The target is a probable dihydroxyacetone kinase regulator from Pseudomonadota.

Target sequence: MNQNDLRVIKTEQHIEQDFLALLQQKPYRAITVQDILDTAAINRSTFYRHYASKDALAEKMVSNFRQVYEKFLTERFSVASQENLLRCLEQFWAFIHAQKQRILAFWQIKTPNIHLYDDMYALIKQNYIEHAKRHGRPGDLDFQGHTYAGIILNNLSYCLQQDQQMSLEDIRSNIQLMMQTASIQ

Starting minibinder sequence: NFQRQLDRLFDILDVIVKNIERRADSEELGKQKGIFVAQQLIGDFFNGAEFGTDQDVEDFLDLIERQA

Predicted complex (target, then binder):
């Protein structure tokens, strides 16, 4: 990688960091290119050299996140041993933990081309179904994948939106209470 | 039956979470990581994951306890 490539990468990273800071301050629709220029201390020609629009910037950032997320899902569903699964899940946590504010910010962006929550749901469902097929799992795999993705994403969303940590004991007791309330024979 | 499987799941999760917490750089980060991993495995359980024989599970738990 030559010096010009490094300057381009550093400029794009700078713009992206400042765009993320703006997303924490106000809704995506309210952010203008001028806001980005002011925050990043760059001129308009510099911005448009890198991105065609605010939407193009956001699409690139979300696409990059989605690609890494997909890689972790593929690895998670391809591991053969419980030890490797545990290691993979710990690495997955490190990725999610480092990206908490980015994930929350991207989830507020909803355009025809940017719908990360729905993309994550589809990726989880797809990976489940492909894994289930490889292992000959019986039943309606579309329904299983739909339900699985819902559980995984709803749990992730709940954890990211809460600042407090749930204990394992809290999780167990609430599951038991839910089952008692259902009173299933 | 379901209740026995649920109890077994949480026995397994307790060992895993304790192992993660012992290896973590800080108490807070260890709790966060442990709970994230537990929630992933709970999701697998509710989706009908097969856990293998009692011996397979014990061998796995012995392995992760040795790495603490």

All structures and binding outcomes here are computed predictions rather than measurements.

## Mutant 1: L6->F and F36->I

With L6->F and F36->I, the binder's predicted affinity for the target falls sharply. In the parent, the best design so far, L6 in helix 1 rests on target I175, and F36 in helix 2 meets target F92, W93 and I96. The mutant cannot be placed reliably on the target, so its contacts are unknown. Crowding at position 6 or loss of the ring at 36 could be responsible.

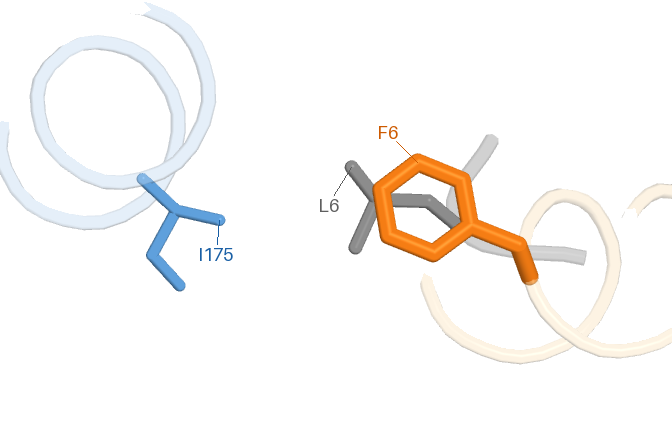
L6->F near target I175, overlaid on the parent's pose, with the old side chain gray, the new one orange and the target residue blue. The close-ups each come from a single predicted structure, whose polar contacts are dashed; the text counts only contacts that most of the models share.

## Mutant 2: D7->N

Once D7->N is introduced, the modelled interaction persists essentially unaltered, and the parent stays. Both aspartate and asparagine at this helix 1 position only graze target Q176, so the charge seems to matter little in this design.

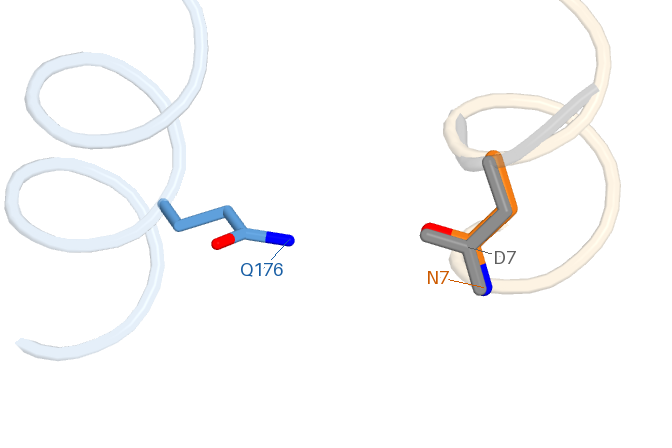
D7->N beside target Q176.

## Mutant 3: F2->A and A49->G

The binder bearing F2->A and A49->G is predicted to engage the target about as tightly as the parent does, and is not kept. Trimming F2 in helix 1 removes its contact with target M179, while position 49 in helix 2 brushes target R137 either way. The F2 contact may be dispensable, or offset by a new backbone hydrogen bond between binder F51 and target Q82.

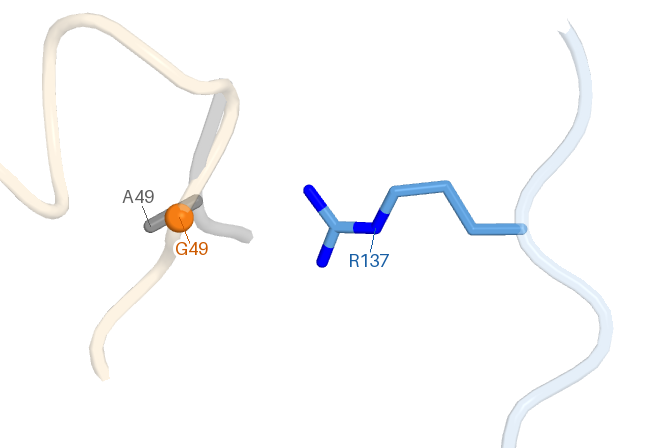
A49->G beside target R137.

## Mutant 4: L29->P and V37->I

With L29->P and V37->I, both in helix 2, the computed affinity stays about where it was, so neither is adopted. P29 keeps the contact with target H97 but loses W93. The larger I37 adds target L86 to the L89 and E90 that valine already reaches. Small gains and losses plausibly cancel.

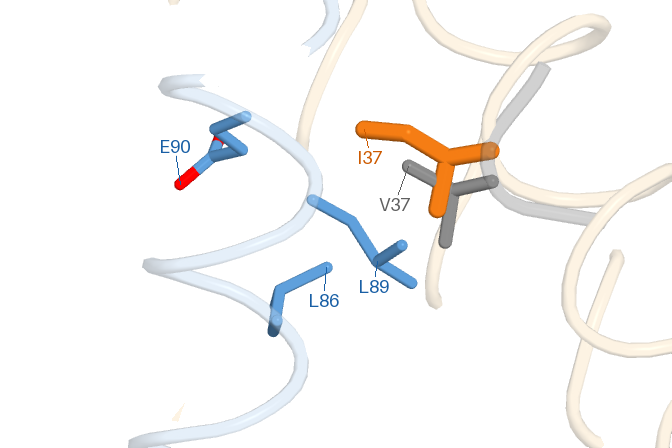
V37->I with target L86, L89 and E90.

## Mutant 5: L41->D

Once L41->D is introduced, the predicted interaction weakens drastically, and the substitution is rejected. L41 in helix 2 lies against target L89, whereas the aspartate mutant yields no trustworthy bound structure. The likely cause is the cost of stripping water from a carboxylate to set it against a hydrophobic surface.

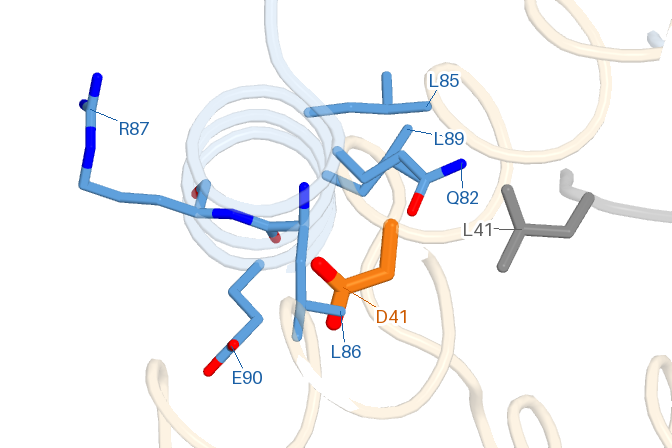
L41->D overlaid on the parent's pose, with target Q82, L85, L86, R87, L89 and E90.

## Mutant 6: Q39->M and N47->A

The binder bearing Q39->M and N47->A is expected to engage the target more tightly than the parent does, and it becomes the new parent. Both sites are in helix 2. Q39 only skims target N155, C159 and I171, but M39 settles against all three and makes a backbone hydrogen bond with N155. A47 keeps target Y148 while giving up asparagine's hydrogen bonds to Y128 and R137.

A flexible, nonpolar methionine probably suits the C159 and I171 surface better than an amide does, though this pair alone cannot assign the credit.

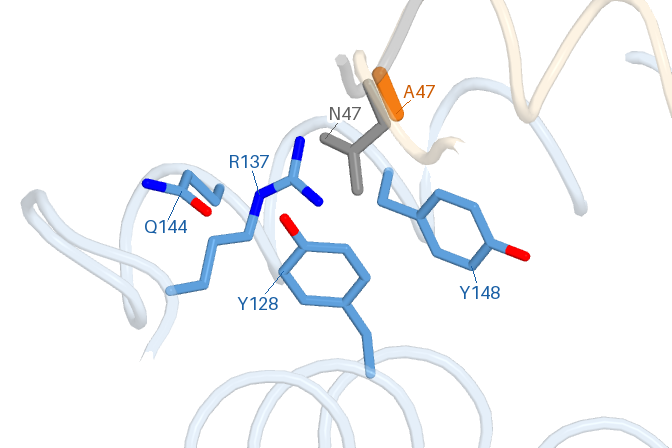
N47->A with target Y128, R137, Q144 and Y148.

## Mutant 7: K33->R and F36->Y

With K33->R and F36->Y in helix 2, the predicted affinity rises substantially, and both are carried forward. R33 lies against target E90 and W93 as lysine does, but lacks the salt bridge to E90. Y36 retains target W93, L156 and C159 and trades F92 for L89. Nearby, binder I20 and V37 pick up contacts with target E90.

Tyrosine preserves an aromatic ring in a largely hydrophobic patch, and the pair may seat the helix better. The two contributions are not separated here.

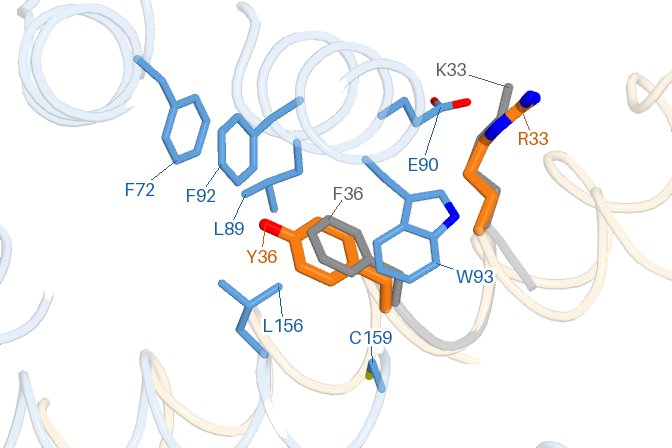
F36->Y and K33->R with target residues including L89, E90, F92, W93, L156 and C159.

## Mutant 8: I16->L and D56->P

Once I16->L and D56->P are introduced, the modelled interaction weakens greatly, so the parent stands. In helix 1, I16 sits against target L86, which leucine scarcely reaches. In helix 3, P56 loses the salt bridge that D56 makes with target R137. Proline also lacks the backbone NH used in helical hydrogen bonds, so altered shape, lost charge and a disturbed helix are all possible causes.

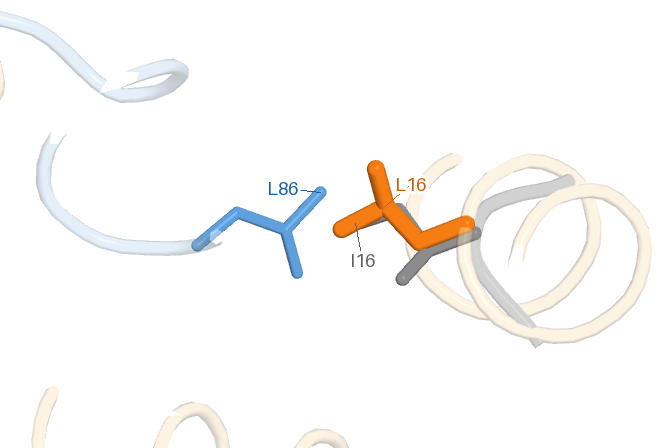
I16->L beside target L86.

## Mutant 9: D56->Q and L63->T

The binder bearing D56->Q and L63->T is predicted to hold the target far less tightly than the parent does, and is dropped. Both helix 3 positions lose their partners: the salt bridge to target R137 goes at 56, and the packing against target Q82 goes at 63. A second setback involving D56, now without proline, suggests that its charge matters, although neither mutant changes it alone.

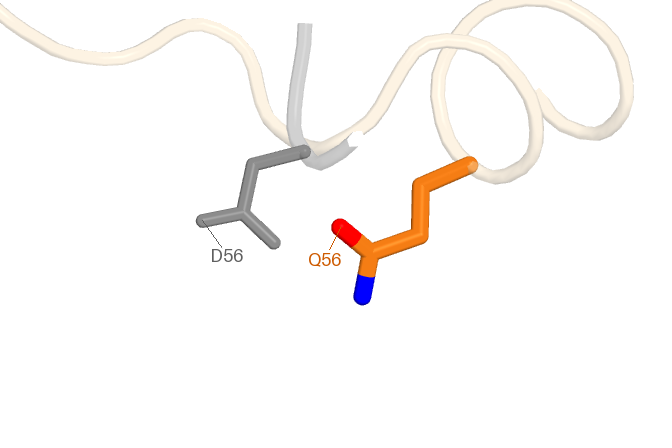
D56->Q with the parent overlaid on the mutant's pose and no target residue near enough to draw.

## Mutant 10: Q32->R and F46->M

With Q32->R and F46->M in helix 2, the computed affinity falls steeply, and neither is kept. Q32 contacts target W93 and Q165 and hydrogen bonds to H97, all of which arginine exchanges for a hydrogen bond to the backbone of target D163. M46 loses the ring's contact with target I175 and only brushes I151. Either loss of packing could explain the drop.

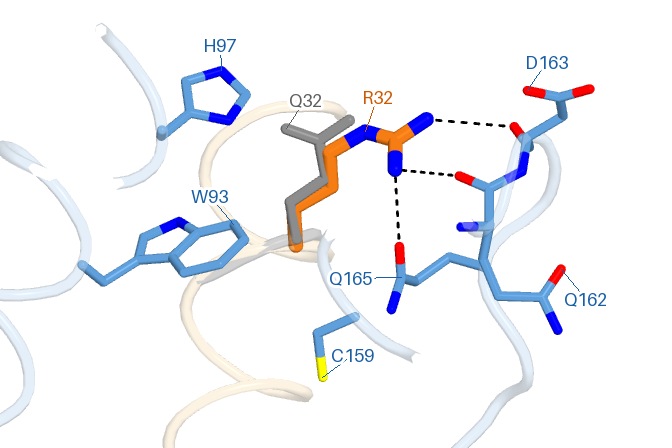
Q32->R with target W93, H97, C159, Q162, D163 and Q165.

## Mutant 11: M39->Q

Once M39->Q is introduced, the predicted interaction weakens severely, so methionine stays. Glutamine keeps the backbone hydrogen bond with target N155 but no longer fits snugly against N155, C159 and I171. This reversion isolates position 39, and it suggests that nonpolar packing is what makes methionine valuable here.

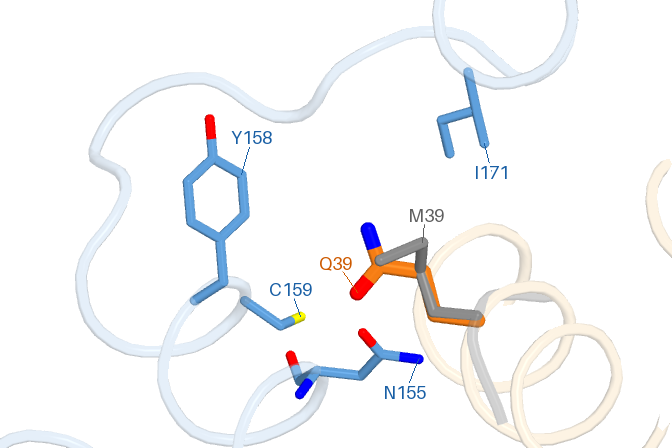
M39->Q with target N155, Y158, C159 and I171.

## Mutant 12: L63->Q

The binder bearing L63->Q is expected to engage the target much less tightly than the parent does, and is set aside. Leucine leans on target Q82, while glutamine makes only glancing contact with E83. Binder L29, V37 and L41 also lose their respective contacts with target H97, E90 and L85, so this helix 3 change may shift how helix 2 sits.

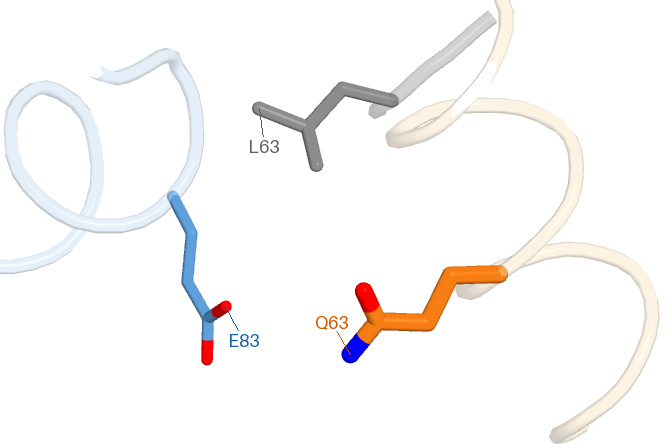
L63->Q near target E83, with the parent overlaid on the mutant's pose.

## Mutant 13: F2->L and K31->Q

With F2->L and K31->Q, the modelled affinity falls a long way, and the parent is retained. Leucine still reaches target M179, and position 31 in helix 2 has no stable target partner before or after. These local contacts do not explain the result, although the same helix 2 contacts disappear as in mutant 12.

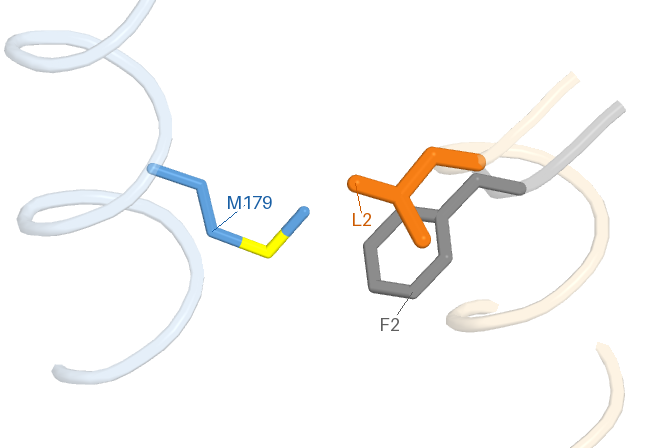
F2->L beside target M179.

## Mutant 14: G48->L

Once G48->L is introduced, the predicted interaction strengthens, and this mutant becomes the parent. Neither residue at this helix 2 position makes lasting contact with the target, and the contact gained is elsewhere, between binder Q67 and target E83. Leucine favors a helix much more than glycine does, so the benefit may come from steadying the binder itself.

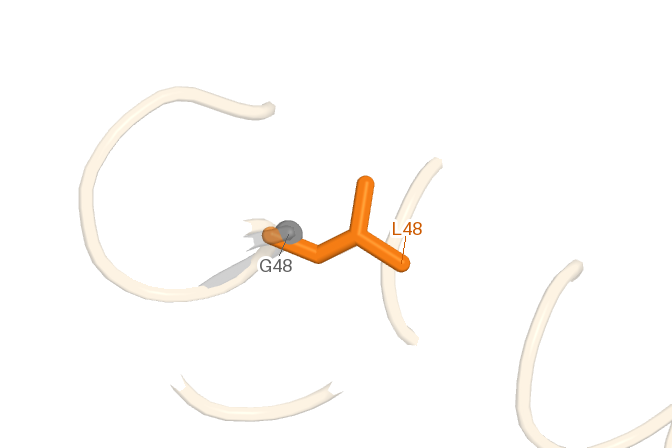
G48->L, with no target residue close enough to show.

## Mutant 15: Q32->K and R33->K

The binder bearing Q32->K and R33->K is computed to engage the target about as tightly as the parent does, and is not adopted. K32 keeps target W93 but loses Q165 and the hydrogen bond to H97, while K33 contacts target E90 and W93 just as arginine does. That hydrogen bond therefore looks optional. The tolerance of K33 also hints, without proving it, that tyrosine drives the gain in mutant 7.

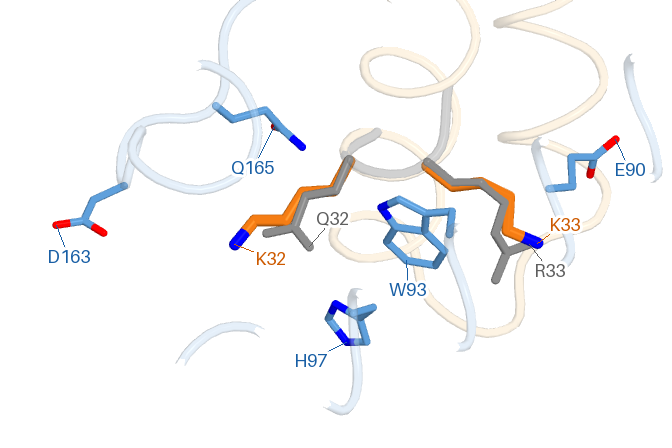
Q32->K and R33->K with target E90, W93, H97, D163 and Q165.

## Mutant 16: Q3->A and L63->H

With Q3->A and L63->H, the predicted affinity stays roughly level, and the parent is unchanged. A3 in helix 1 gives up only faint contacts with target Q176 and M179. In this parent L63 merely grazes target Q82 and E83, and histidine adds a hydrogen bond to the Q82 backbone. That bond, or leucine's smaller role here, may explain the contrast with L63->Q.

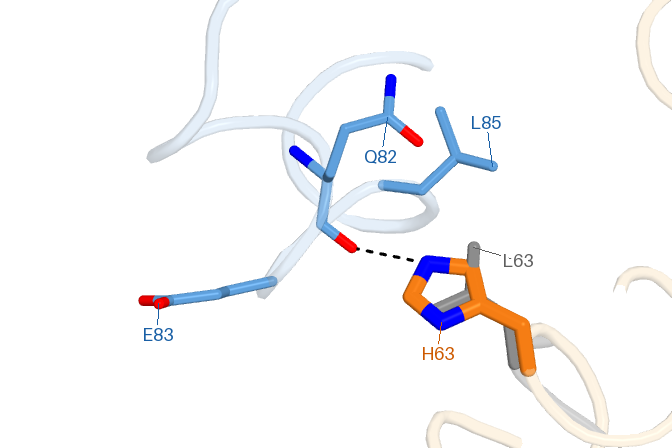
L63->H with target Q82, E83 and L85.

## What the target wants

The best design overall is mutant 14, which carries K33->R, F36->Y, Q39->M, N47->A and G48->L. It is predicted to bind far better than the starting design, with a confidently modelled interface.

Final sequence: NFQRQLDRLFDILDVIVKNIERRADSEELGKQRGIYVAMQLIGDFFALAEFGTDQDVEDFLDLIERQA

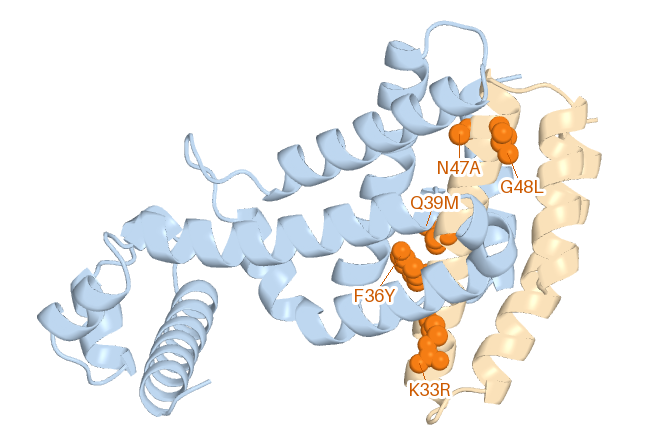
The final complex, with the target pale blue, the binder pale orange and the side chains that differ from the start as orange spheres.

The predictions favor a helix 2 face built around hydrophobic packing. The clearest cases are methionine at binder position 39, against target N155, C159 and I171, and leucine at 41, against target L85, L86 and L89. Paired substitutions give less direct support for tyrosine at 36 beside target W93, phenylalanine at 46 on target I175 and, in helix 1, isoleucine at 16 on target L86. Binder F10 and F51 add aromatic packing and D44 pairs with target R76, but these three are untested.

Around that core, the models favor an acid at binder position 56 for target R137, and leucine over glycine at 48. Glutamine and arginine at 32 and 33 serve about as well as two lysines. Position 63 suits leucine and appears to tolerate histidine.

The predictions argue most directly against aspartate at 41 and glutamine at 39 or 63. Removing the rings at 36 or 46, replacing D56 or putting arginine at 32 also looks risky, as does combining F2->L with K31->Q, though all of that evidence comes from double mutants.